Substitutions in a minibinder against an acyl carrier protein

The target, an acyl carrier protein from Hymenobacteraceae: MVTATAPSIAQKVVHIISRIKRIQPNRLRVTSQLHKELGFDTADVVDIILALEKRFKIVIPDEVPLNTVGDFVEYVSIHSKN

The starting design, a 71-residue minibinder: SPEERQELYAALLEVMRWARQLLDASDSPADRAHPASLIEEGLEYLRNFDAPVMRPALERLRREVEEVRRR

Folding the sequences together gives this model.
């Protein structure tokens, strides 16, 4: 039995984005383009940044390229203690 | 200009990060109201990027965040 009792970092990131933008989690793929496909504006991206920084106790500097959902997942995975 | 836009984005993100930290540290609805309003205002400026409007607003937001920190 594969146990997934605790959500992965990717699942946690997708859940946060889903709540902020009211998009069902199964429609958020790591390849999903934030601006071109999902229609997120700059304010949406900052809203997500602040939420991720709080949840994972990290800082996401402004020079980090954030073009896809996967870019968020990758940064959090590398820099999060969780 | 792209350089000016990035400068203002970085500065606003920093102020909003501080306002979020104040919000997270607040114990009551009254203490959370002002930091929450600063975050909402910052999001509005991000949606309507206008450097002449944003520069003085950013200066005021910085002072307001600092004022709340002293409480």

The target site centres on a helical stretch where T42, A43, V46 and L50 offer a mostly nonpolar surface beside the charged D47, E53 and K54, with D41, I60 and D62 in nearby loops. The binder faces it with helices 1 and 2. All structures and binding outcomes here are computed, not measured. Every substitution is in the binder, and each mutant is built on and compared with the current lead, initially the starting design.

The first mutant, R20D with R47Y, is expected to reduce affinity sharply. In the lead, R20 on helix 1 hydrogen-bonds to the backbone of target L50, and R47 on helix 2 rests against target A43. The mutant cannot be placed reliably on the target. Losing two positive charges and adding a negative one may suit this acidic site poorly, but the substitutions cannot be judged separately.

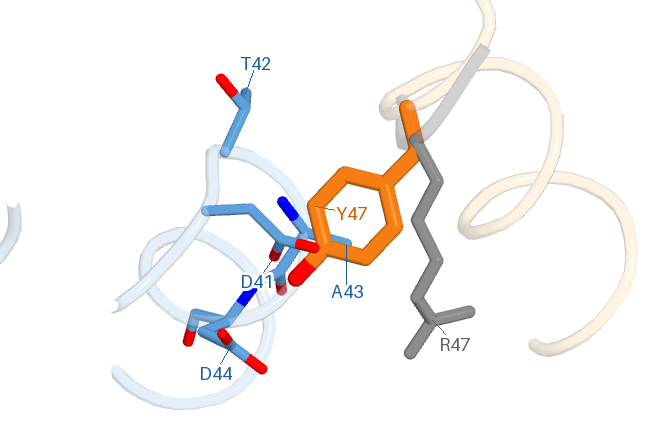
R47Y overlaid on the lead's pose near target D41, T42, A43 and D44, with the old side chain gray, the new one orange and target residues blue. Throughout, dashed lines are the polar contacts of just the one model drawn; the text counts only contacts that most of the models share.

For Q6M, A10L and L43F together, the predicted effect is strongly negative. Q6 hydrogen-bonds to target D62, A10 lies against that same aspartate, and L43 on helix 2 touches target A43. No dependable complex emerges after the change. Methionine cannot replace the amide's hydrogen bond, and the two bulkier side chains may crowd the surface.

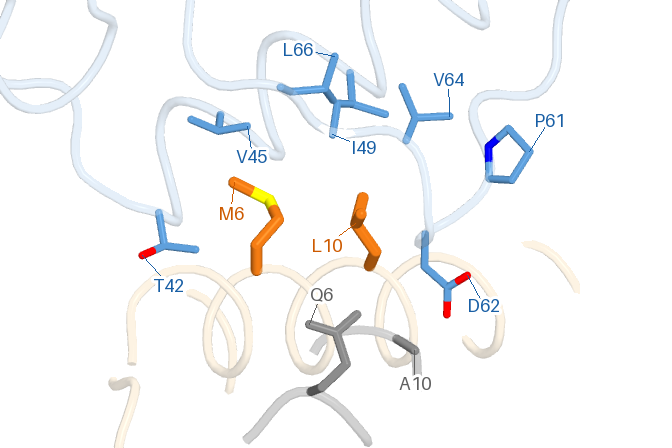
A10L and Q6M, with target residues including T42, I49, P61 and D62.

Pairing Q6M with L43M is predicted to be highly deleterious. The binding mode is again uncertain, leaving the contacts with target D62 and A43 in doubt. Q6M is shared with the previous mutant and so comes under suspicion, although both also alter binder position 43.

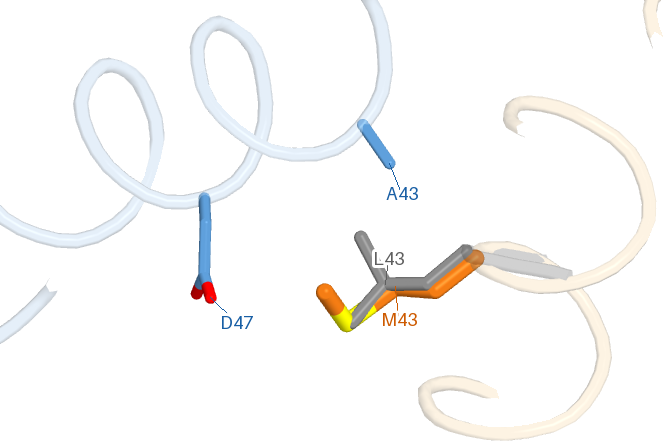
L43M superimposed on the lead's pose beside target A43 and D47.

L43K alone is expected to enhance affinity greatly. Lysine keeps leucine's contact with target A43 and adds a salt bridge to target D47. Its hydrocarbon stem and charged tip appear well matched to a small nonpolar residue next to an acid. Elsewhere, binder R47 gains a salt bridge to target D41, while M16 loses contact with target L50. This mutant becomes the current lead.

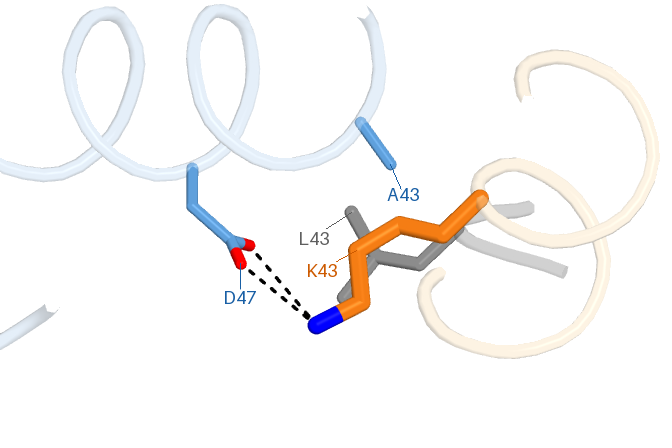
L43K with target A43 and D47.

The combination of A10R and L46Q is predicted to be severely damaging. In the lead, A10 sits against target D62, and L46 on helix 2 nestles among target T42, A43 and V46. The mutant has no well-defined placement. Arginine may be too large for position 10 despite the nearby acid, and glutamine puts a polar group on a largely nonpolar patch; either could be responsible.

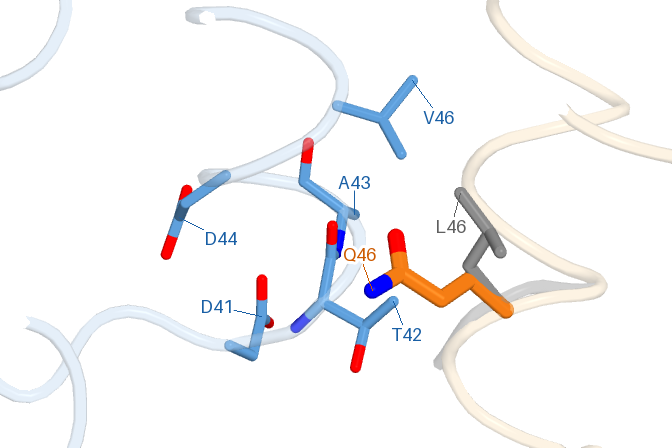
L46Q overlaid on the lead's pose, with target residues including T42, A43 and V46.

With A10Y and R20Q, a large reduction in affinity is expected. Y10 still touches target D62 and hydrogen-bonds to its backbone, but binder Q6, Y9 and L13 all lose their contacts with that residue, suggesting that the ring displaces its neighbours. R20, which in this lead lies against target L50 and near target K54, gives way to a glutamine that only grazes both. A new hydrogen bond need not make up for the contacts lost around it.

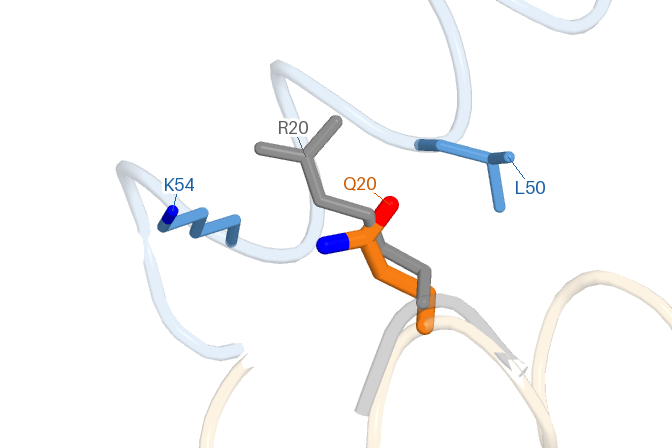
R20Q with target L50 and K54.

The predicted effect of R17Y is strongly negative. R17 on helix 1 lies along target L50 and E53, forms a salt bridge with E53 and hydrogen-bonds to the backbone of target I60. With tyrosine, no convincing bound arrangement remains. A neutral, rigid ring probably cannot serve the carboxylate and the backbone as arginine does.

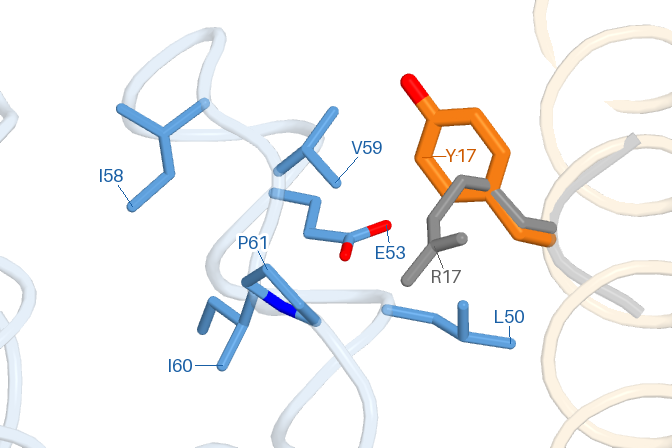
R17Y set on the lead's pose, with target residues including L50, E53 and I60.

Q6V is predicted to be deleterious. The glutamine's hydrogen bond to target D62 disappears, and valine, shorter and without a side-chain donor, makes no lasting target contact. This single substitution supports a useful role for that bond, though the penalty is smaller than for R17Y.

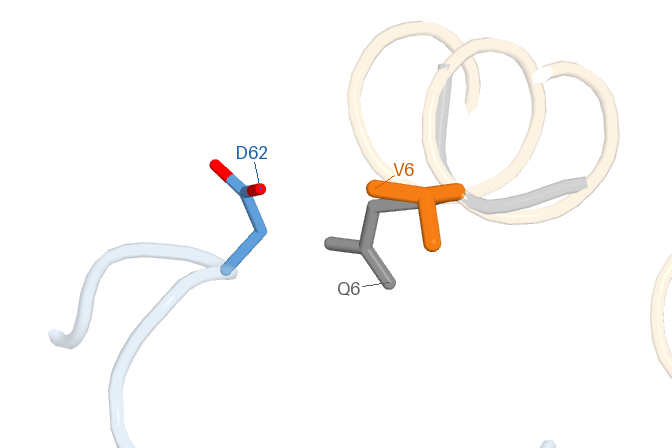
Q6V with target D62.

A steep drop in affinity is expected from D24K. D24 on helix 1 touches target K54 and forms a salt bridge with it, whereas the mutant's position on the target is unresolved. The charge reversal probably replaces attraction with repulsion at this end of the interface.

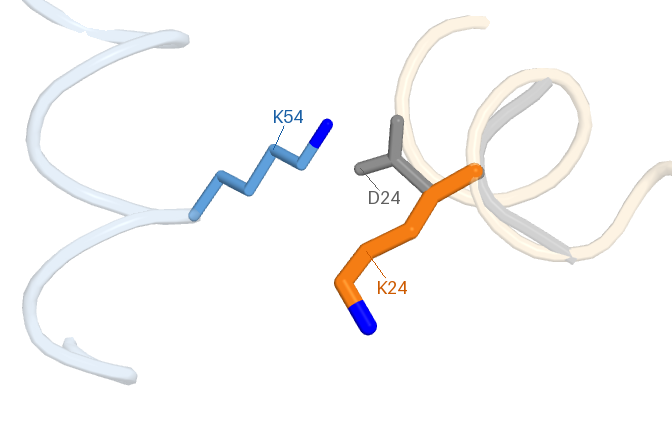
D24K overlaid on the lead's pose next to target K54.

M16L with W18T is predicted to be beneficial. M16 rests on target V46, while the new leucine only brushes target V46 and L50. Neither tryptophan nor threonine at binder position 18 keeps a target contact. The contacts do not explain the gain, and neither substitution is tested alone. Both pass into the current lead.

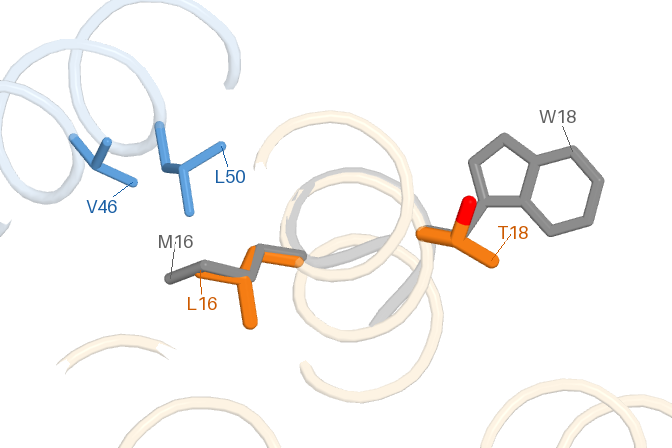
M16L and W18T with target V46 and L50.

Together, A10N and R17K are predicted to be very damaging. Locally, little seems lost: N10 stays against target D62 and adds a hydrogen bond to it, and K17 keeps the salt bridge to target E53 and the bond to the I60 backbone, giving up target L50. However, binder Q6 and Y9 lose target D62, K43 loses target A43, and binder E14 now brings its negative charge near D62. The cost may lie in this wider rearrangement, which cannot be assigned to either substitution.

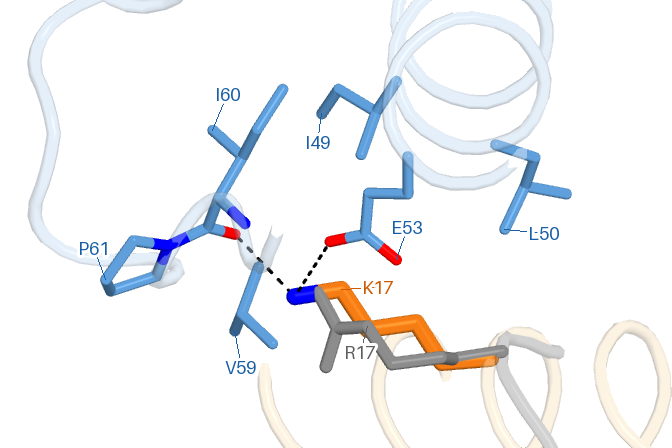
R17K with target residues including L50, E53 and I60.

For L16M, R20S and P35L, the predicted effect is positive. Methionine returns to position 16 and restores firmer contact with target V46. S20 only skims target L50, where arginine made fuller contact, but it removes a positive charge from beside target K54. Position 35 on helix 2 has no persistent target contact before or after. Better packing and less repulsion are both plausible, though neither is isolated. The mutant becomes the current lead with all three substitutions.

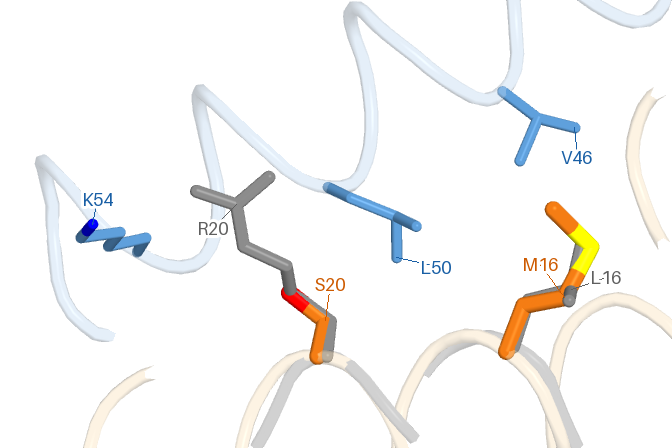
L16M and R20S with target V46, L50 and K54.

R17Y combined with S20M is expected to reduce affinity greatly. The mutant gives up the arginine that engages target L50, E53 and I60, enlarges the side chain beside L50, and has no reliable docked position. The earlier result for R17Y suggests that it could account for the loss by itself, so little can be said about S20M.

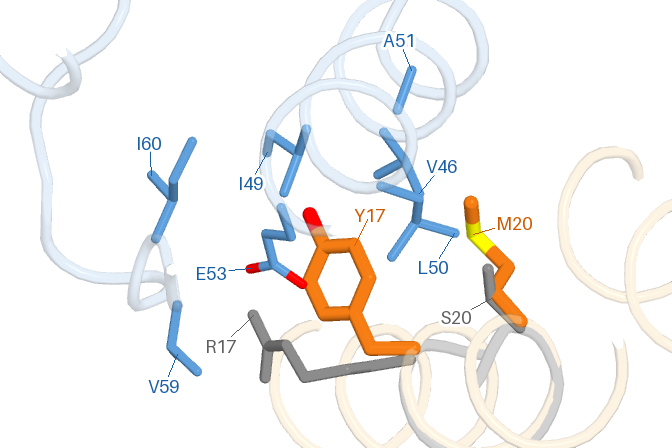
R17Y and S20M superimposed on the lead's pose, with target residues including V46, L50, E53 and I60.

The mutant carrying L13Y, K43F and L46M is predicted to be highly deleterious. In the lead, L13 touches target V46 and D62, K43 pairs with target D47, and L46 covers target T42, A43 and V46. The new complex is too uncertain to read contacts from. Phenylalanine cannot form the salt bridge, and the replacements for the leucines may fit the central patch less well.

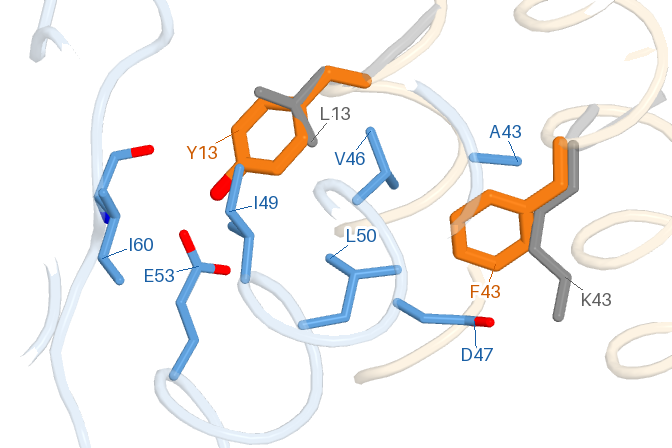
L13Y and K43F overlaid on the lead's pose, with target residues including A43, V46, D47 and L50.

When R17Y is made alone in the current lead, the predicted effect is again strongly negative. The arginine's links to target E53 and the I60 backbone go, and no trustworthy binding mode replaces them. The preference for arginine over tyrosine thus survives the changes at binder positions 18, 20 and 35.

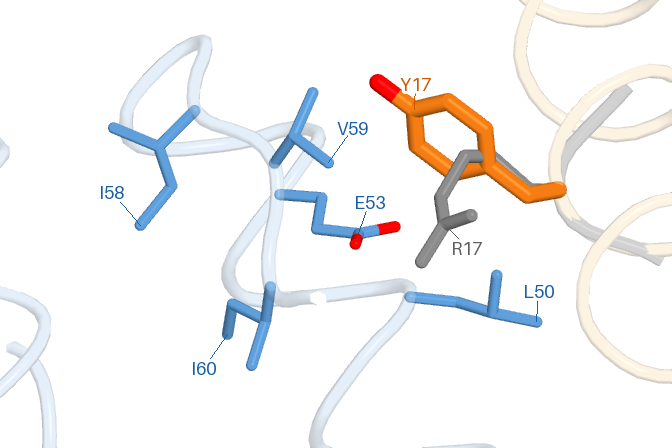
R17Y with target L50, E53, I58, V59 and I60.

R60E is predicted to be neutral. Binder position 60 lies on helix 3, and neither side chain there holds a contact with the target, which probably explains why a charge reversal is tolerated. The substitution is not carried forward.

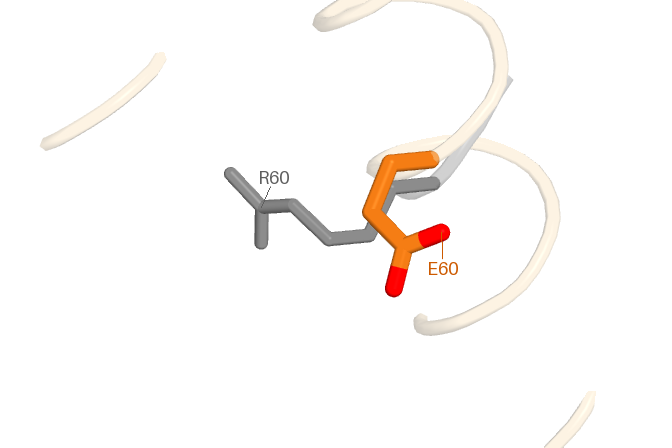
R60E, with no target residue close enough to be drawn.

The best design overall differs from the start by W18T, R20S, P35L and L43K, has a confidently modelled interface, and is predicted to bind far better than the starting design: SPEERQELYAALLEVMRTASQLLDASDSPADRAHLASLIEEGKEYLRNFDAPVMRPALERLRREVEEVRRR

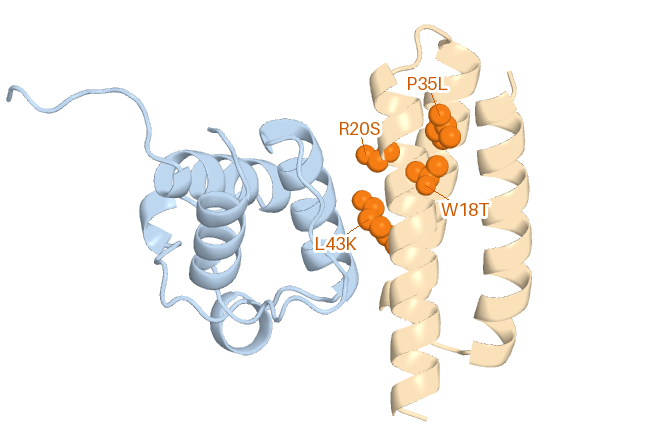
The whole final complex, with the target pale blue, the binder pale orange and the side chains that differ from the start as orange spheres.

Against this target, the predictions favor a nonpolar centre bordered by matched charges. Binder Y9, L13, M16 and L46 gather around target V46, with Y9 and L46 also reaching target T42. Around them, the favored pairs are binder R17 with target E53 and the I60 backbone, binder D24 with target K54, binder K43 with target D47, and binder R47 with target D41. Single substitutions support arginine at 17, an acid at 24, lysine at 43, and a hydrogen-bond donor such as Q6 facing target D62. Evidence from combined substitutions is less direct, but points to keeping alanine at 10 and leucine at 13 and 46, and shows that serine is acceptable at 20.

The predictions argue against tyrosine at 17, a positive charge at 24 and a short nonpolar residue at 6. More tentatively, they disfavor enlarging position 10, placing a polar residue at 46, or gaining a bond to target D62 at the expense of the contacts that already surround it.